# Designing a minibinder for an arginine-rich helix-turn-helix site

An arginine sits at the start of a helix on this target, the HTH hxlR-type domain-containing protein from Pyramidobacter. Its long side chain offers a charged tip for salt bridges and a hydrocarbon stem for packing, and several more arginines lie nearby.

Target sequence: MIPEDFAEKITFNRTWDLLSHRWKFYVVYLLGERPLRFGELRRLCAAVSRVTLTGYLRQLEQEGFISCHKLSEPALFAEYALTDLGRSALPLVRQLIAWGDEAD

Starting binder, 85 residues: MKEELKRQVRELQDDLDDYFHDDRMPEEEKEKFVEIILERYLNLPAELVESALAIFEKRAEKFGEIDPFLDFIIRVLKRLLKEKQ

A model of the two together, with the target as the first chain:
Amino acid sequence: MIPEDFAEKITFNRTWDLLSHRWKFYVVYLLGERPLRFGELRRLCAAVSRVTLTGYLRQLEQEGFISCHKLSEPALFAEYALTDLGRSALPLVRQLIAWGDEAD
Amino acid sequence: MKEELKRQVRELQDDLDDYFHDDRMPEEEKEKFVEIILERYLNLPAELVESALAIFEKRAEKFGEIDPFLDFIIRVLKRLLKEKQ
């Protein structure tokens, strides 16, 4: 039986939002290797525009999966890293990628 | 050596993209950015700067209407090439 309030459950919605967005999912995967500057993420996600990528990064930060640290040396730039929550999602992200590679 | 040249192009590309994280940048920050790029990359061979320029010009074909910084980035790279003459 499907509960009537299934779609309203807050925990499922946040997890679902991450899993439903290919590029947000991929950003979490990339940051699992190390913190990355915006420029590095932009280069690695070349298929999307700067505006779209910036939007995804803002959403991931608002959702609590990543943090942003702005540095002034040598110029103003942003470095992104996984939060504890983002890192806790990383095993699932890696399993989905491994499963996708095997299914292909 | 080939890998070092590729690394230098990637670094220039990343620095150019990184500085324009924000949608708006005051003019004094733009001038600071130009100074940093010129200082850091003046000694990069011109053909490598041309490689980076081609990457951003191709991006402008795809994203030029929705990425407000591509025009400025292209002008910075052309200025860098001019300084090497």

All structures and binding outcomes here are computed predictions, not experimental measurements.

That arginine is the target's Arg50. Each variant is compared with the parent, the best design so far. Substituted residues always belong to the binder, and the partners they touch belong to the target.

1. Problem: In the binder's first helix, Asp14 forms a salt bridge with target Arg43, while Asp18 pairs with Arg37 and hydrogen-bonds to the Phe38 and Gly39 backbone. Do Asp14 to Tyr and Asp18 to Ser impair binding? Solution: Yes, predicted binding is impaired, and the parent stays. No reliable pose emerges, plausibly because two charge pairs disappear together.

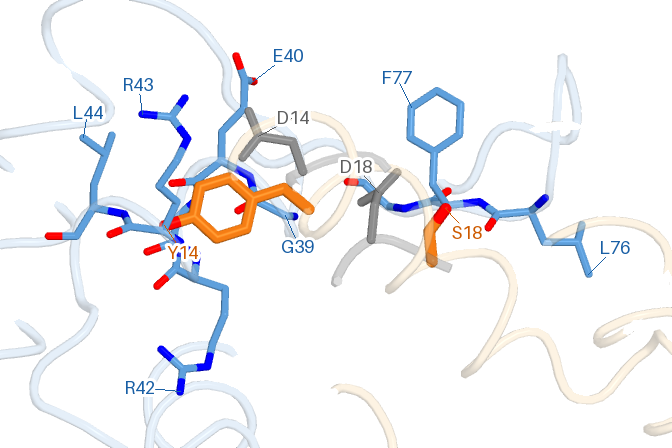
Asp14 to Tyr and Asp18 to Ser near target Gly39, Arg43 and Phe77, with old side chains gray, new ones orange and target residues blue. Only one of the repeated predictions is pictured each time, with dashes for its possible hydrogen bonds; the text goes by what most predictions agree on, which may be fewer bonds.

2. Problem: In the second helix, Ile36 grazes target Pro74 and Ala75, and Ile37 has no lasting partner. How do Ile36 to Val and Ile37 to Val affect the bound state? Solution: It is predicted to be stabilised, and both are kept. Neither valine holds a target contact, but binder Phe33 now meets Leu76, suggesting an indirect effect through helix packing.

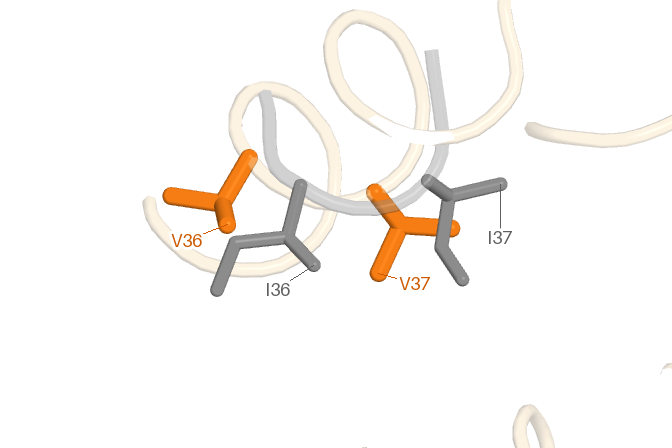
Ile36 to Val and Ile37 to Val, with no target residue close enough to draw.

3. Problem: Phe63, in the third helix, rests on target Val48 and Ser49, and Ile66, in the following loop, on Ser49. With Phe63 to Gln and Ile66 to Phe, is the binder less sticky? Solution: Yes, the prediction is less sticky, so the parent stays. Both positions lose contact and the pose shifts, suggesting that the original pair braces this edge.

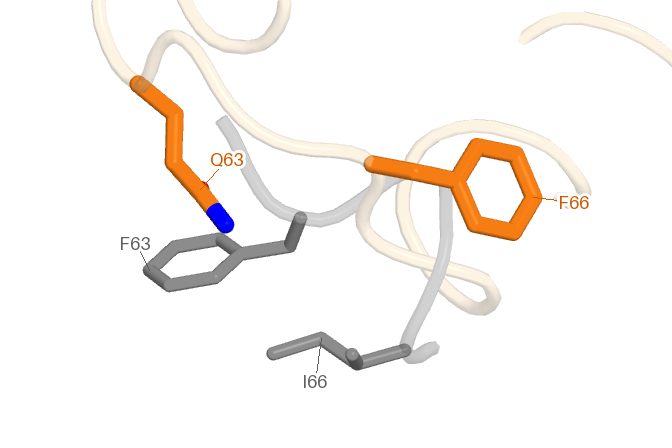
Phe63 to Gln and Ile66 to Phe, with no target residue within drawing range.

4. Problem: Third-helix Arg59 lies against target Arg42, near the like charge of Arg50, while Phe63 covers Val48 and Ser49. Do Arg59 to Tyr and Phe63 to Asn impair binding? Solution: Yes, modelled binding weakens, and both are dropped. The pose shifts, Tyr59 only brushes Arg50, and Asn63 loses contact. Lost packing may outweigh any relief from repulsion.

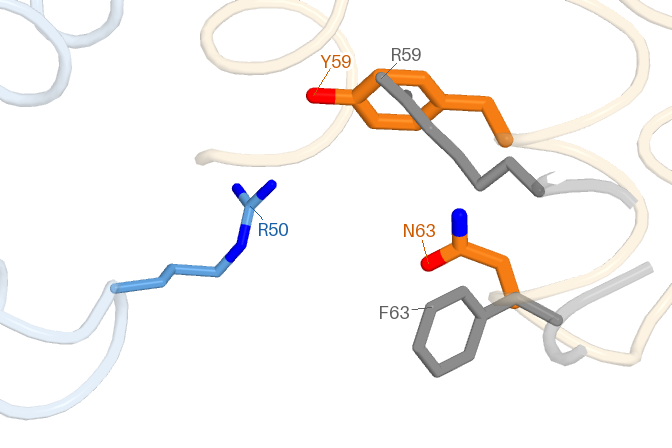
Arg59 to Tyr and Phe63 to Asn beside target Arg50.

5. Problem: Phe63 sits on target Val48 and Ser49, and loop residue Phe69 on Arg50. What do Phe63 to Tyr and Phe69 to Tyr do to the bound state? Solution: It is greatly destabilised in the prediction, with no dependable pose, so the parent stays. Either added hydroxyl might be crowded or left without a partner.

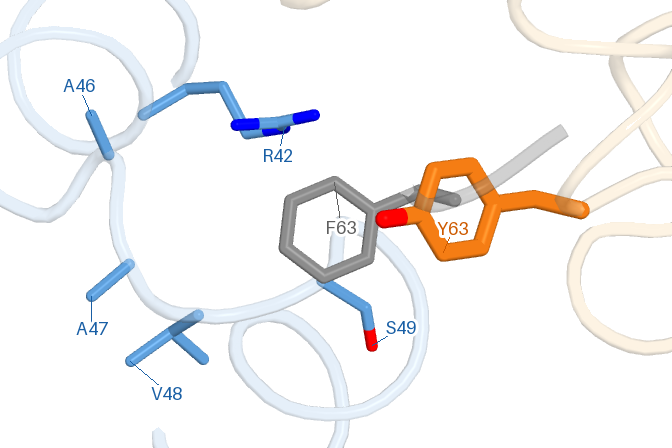
Phe63 to Tyr near target Ala47, Val48 and Ser49.

6. Problem: First-helix Gln13 leans on target Arg43, and Asp23, in the next loop, pairs with Arg58. With Gln13 to Glu and Asp23 to Asn, is the binder less sticky? Solution: Yes, far less by prediction, and both are discarded. The pose becomes uncertain. Asn23 cannot form a salt bridge, though either substitution could be responsible.

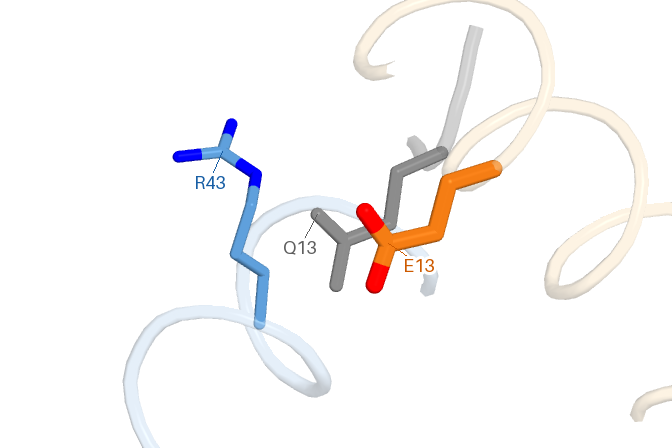
Gln13 to Glu beside target Arg43.

7. Problem: First-helix Asp17 touches target Arg42 and forms a salt bridge with Arg50, while Asp23 pairs with Arg58. Do Asp17 to Asn and Asp23 to Glu impair binding? Solution: Yes, computed binding falls sharply, and the parent stays. No trustworthy pose remains. Neutralising an acid between two arginines is a plausible cause, although the longer Glu23 may contribute.

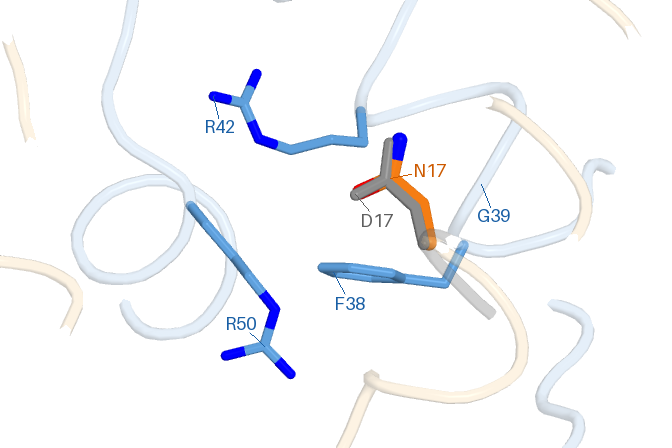
Asp17 to Asn among target Phe38, Arg42 and Arg50.

8. Problem: First-helix Asp15 forms a salt bridge with target Arg37, and Phe69 lies on Arg50. How do Asp15 to Asn and Phe69 to Asn affect the bound state? Solution: It is predicted to be greatly stabilised, and this becomes the parent. Asn15 hydrogen-bonds to Arg37, and Asn69 still touches Arg50. Binder His21 replaces Phe20 in a backbone hydrogen bond with Arg50. With Asp18 already pairing with Arg37, a second acid may be unnecessary, but the credit is shared.

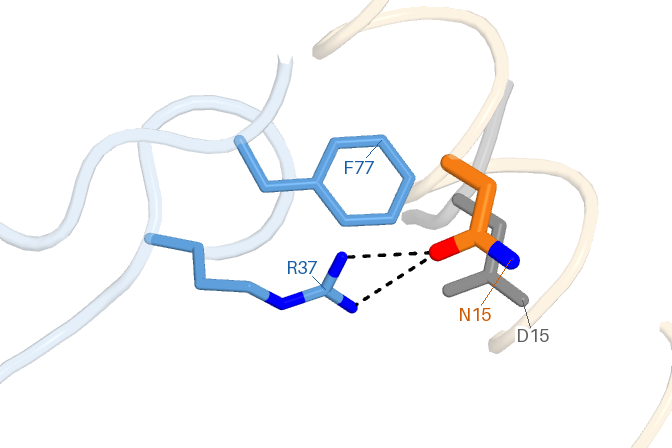
Asp15 to Asn near target Arg37 and Phe77.

9. Problem: Asp14 pairs with target Arg43 and rests on Gly39 and Glu40, while Asp17 touches Arg42. With Asp14 to Ser and Asp17 to Tyr, is the binder less sticky? Solution: Yes, the model makes it much less sticky, and the parent stays. It finds no convincing pose, probably because two acids facing a positive surface are gone.

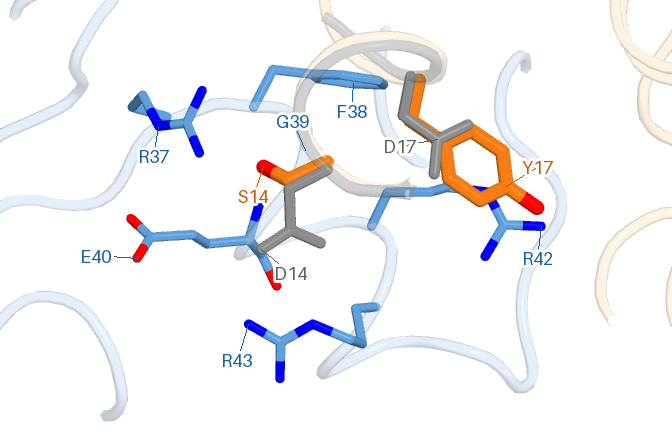
Asp14 to Ser and Asp17 to Tyr near target Gly39, Arg42 and Arg43.

10. Problem: Gln13 contacts target Arg43, and loop residue Arg24 lies against the like-charged Arg58. Do Gln13 to Tyr and Arg24 to Asp impair binding? Solution: Yes, predicted binding is severely impaired, with no reliable pose, and both are dropped. An acid should suit Arg58, so suspicion falls on replacing Gln13 with a bulky ring.

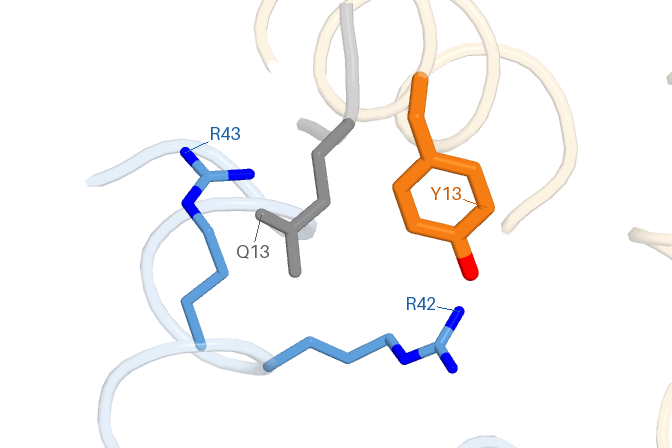
Gln13 to Tyr near target Arg42 and Arg43.

11. Problem: His21, ending the first helix, touches target Phe38 and makes a backbone hydrogen bond with Arg50, while Asp23 pairs with Arg58. How do His21 to Gln and Asp23 to Val affect the bound state? Solution: It is stabilised in the model, and both carry forward. Gln21 keeps Phe38 and hydrogen-bonds to Tyr80, while Val23 nestles against Arg50 and Val51. Binder Asp17 and Phe20 regain their bonds with Arg50. Nonpolar packing apparently helps offset the lost salt bridge.

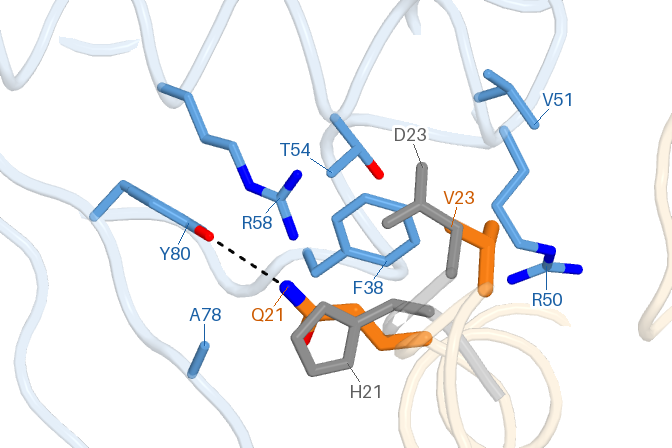
His21 to Gln and Asp23 to Val among target Phe38, Arg50, Val51 and Tyr80.

12. Problem: Phe63 covers target Val48 and Ser49, and fourth-helix Ile73 grazes Arg50. With Phe63 to Leu and Ile73 to Leu, is the binder less sticky? Solution: Yes, it is expected to be far less sticky, and the parent stays. The pose is unresolved. Leucine is hydrophobic but may not replace a broad, flat ring at 63.

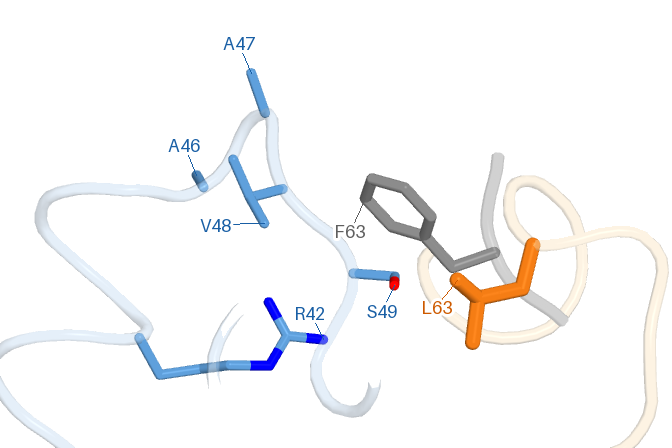
Phe63 to Leu near target Ala47, Val48 and Ser49.

13. Problem: First-helix Tyr19 touches target Ala75 and Phe77, its neighbour Phe20 makes a backbone hydrogen bond with Arg50, and second-helix Arg40 brushes Pro74. Do Tyr19 to Trp, Phe20 to Gln and Arg40 to Trp impair binding? Solution: Yes, predicted binding drops steeply, and none is kept. With three changes and no credible pose, the contacts cannot identify the cause.

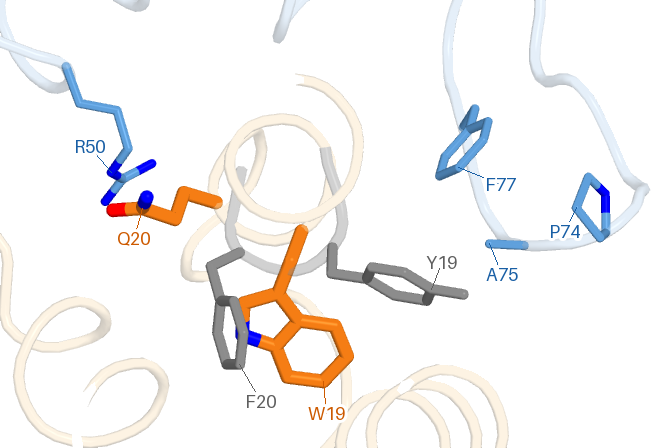
Tyr19 to Trp and Phe20 to Gln near target Arg50, Ala75 and Phe77.

14. Problem: Asn15 hydrogen-bonds to target Arg37, and Phe63 rests on Val48 and Ser49. How do Asn15 to Gln and Phe63 to Leu affect the bound state? Solution: It is strongly destabilised in the prediction, with no settled pose, so the parent stays. Leu63 recurs from variant 12, making it the likelier cause without clearing Gln15.

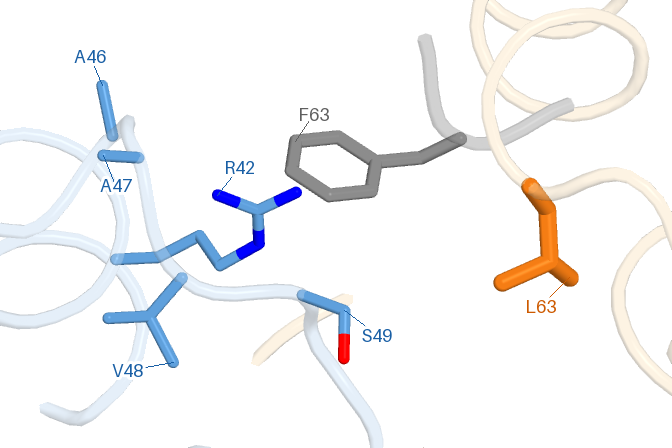
Phe63 to Leu beside target Arg42, Val48 and Ser49.

15. Problem: Asp14 pairs with target Arg43, and Val23 packs against Arg50 and Val51. With Asp14 to Glu and Val23 to Asn, is the binder less sticky? Solution: Yes, the prediction is less sticky, and the parent stays. Glu14 reaches both Arg37 and Arg43, and Asn23 hydrogen-bonds to Arg50. However, binder Asp17 and Phe20 lose their bonds with Arg50, which may cost more than the new contacts supply.

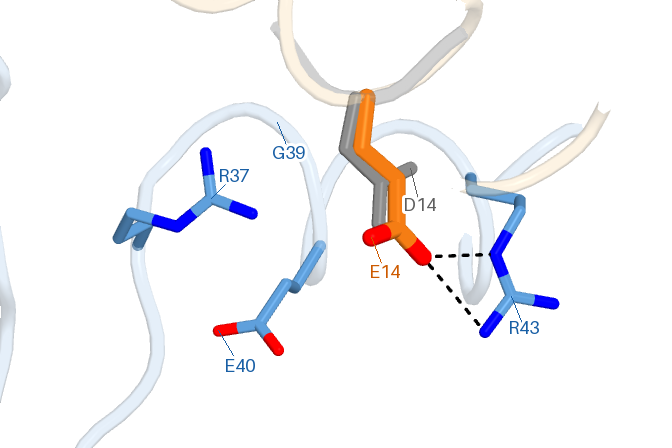
Asp14 to Glu among target Arg37, Glu40 and Arg43.

16. Problem: Arg24 and the second-helix residues Glu29 and Phe33 have no persistent target contacts in this parent. Do Arg24 to Asp, Glu29 to Arg and Phe33 to Ile impair binding? Solution: No, predicted binding improves, and all three are kept. Asp24 forms a salt bridge with Arg58, while Arg29 and Ile33 stay out of contact. That bridge is the likeliest benefit, and it suggests that Tyr13, or the different parent, explains variant 10.

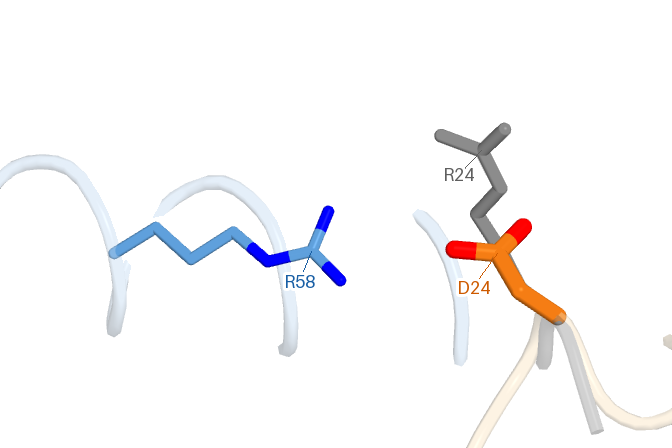
Arg24 to Asp beside target Arg58.

Variant 16 is the best design overall, combining the substitutions of variants 2, 8, 11 and 16. It has a confidently modelled interface and is predicted to bind far better than the start.

Final binder: MKEELKRQVRELQDNLDDYFQDVDMPEERKEKIVEVVLERYLNLPAELVESALAIFEKRAEKFGEIDPNLDFIIRVLKRLLKEKQ

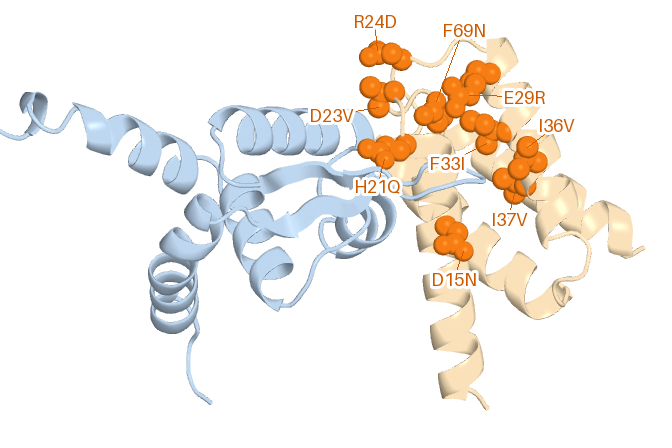
The final complex, with the target pale blue, the binder pale orange and side chains that differ from the start as orange spheres.

## What this target wants

The predictions favor well-placed acids facing the target's arginines: binder Asp14 for Arg43, Asp17 and Asp67 for Arg50, Asp18 for Arg37, and Asp24 for Arg58. Between them, they favor neutral amides, with Gln13 against Arg43, Asn15 bonding to Arg37 and Gln21 bonding to Tyr80. Nonpolar packing completes the interface, with binder Tyr19 on Phe77, Val23 on Arg50 and Val51, and Phe63 and Ile66 around Ser49.

The predictions discourage replacing Phe63, Gln13 or Asp14, removing the charge from Asp17 or Asp18, and adding contacts at the expense of the bonds around target Arg50. Every variant changed several residues, so each single-position preference remains an inference.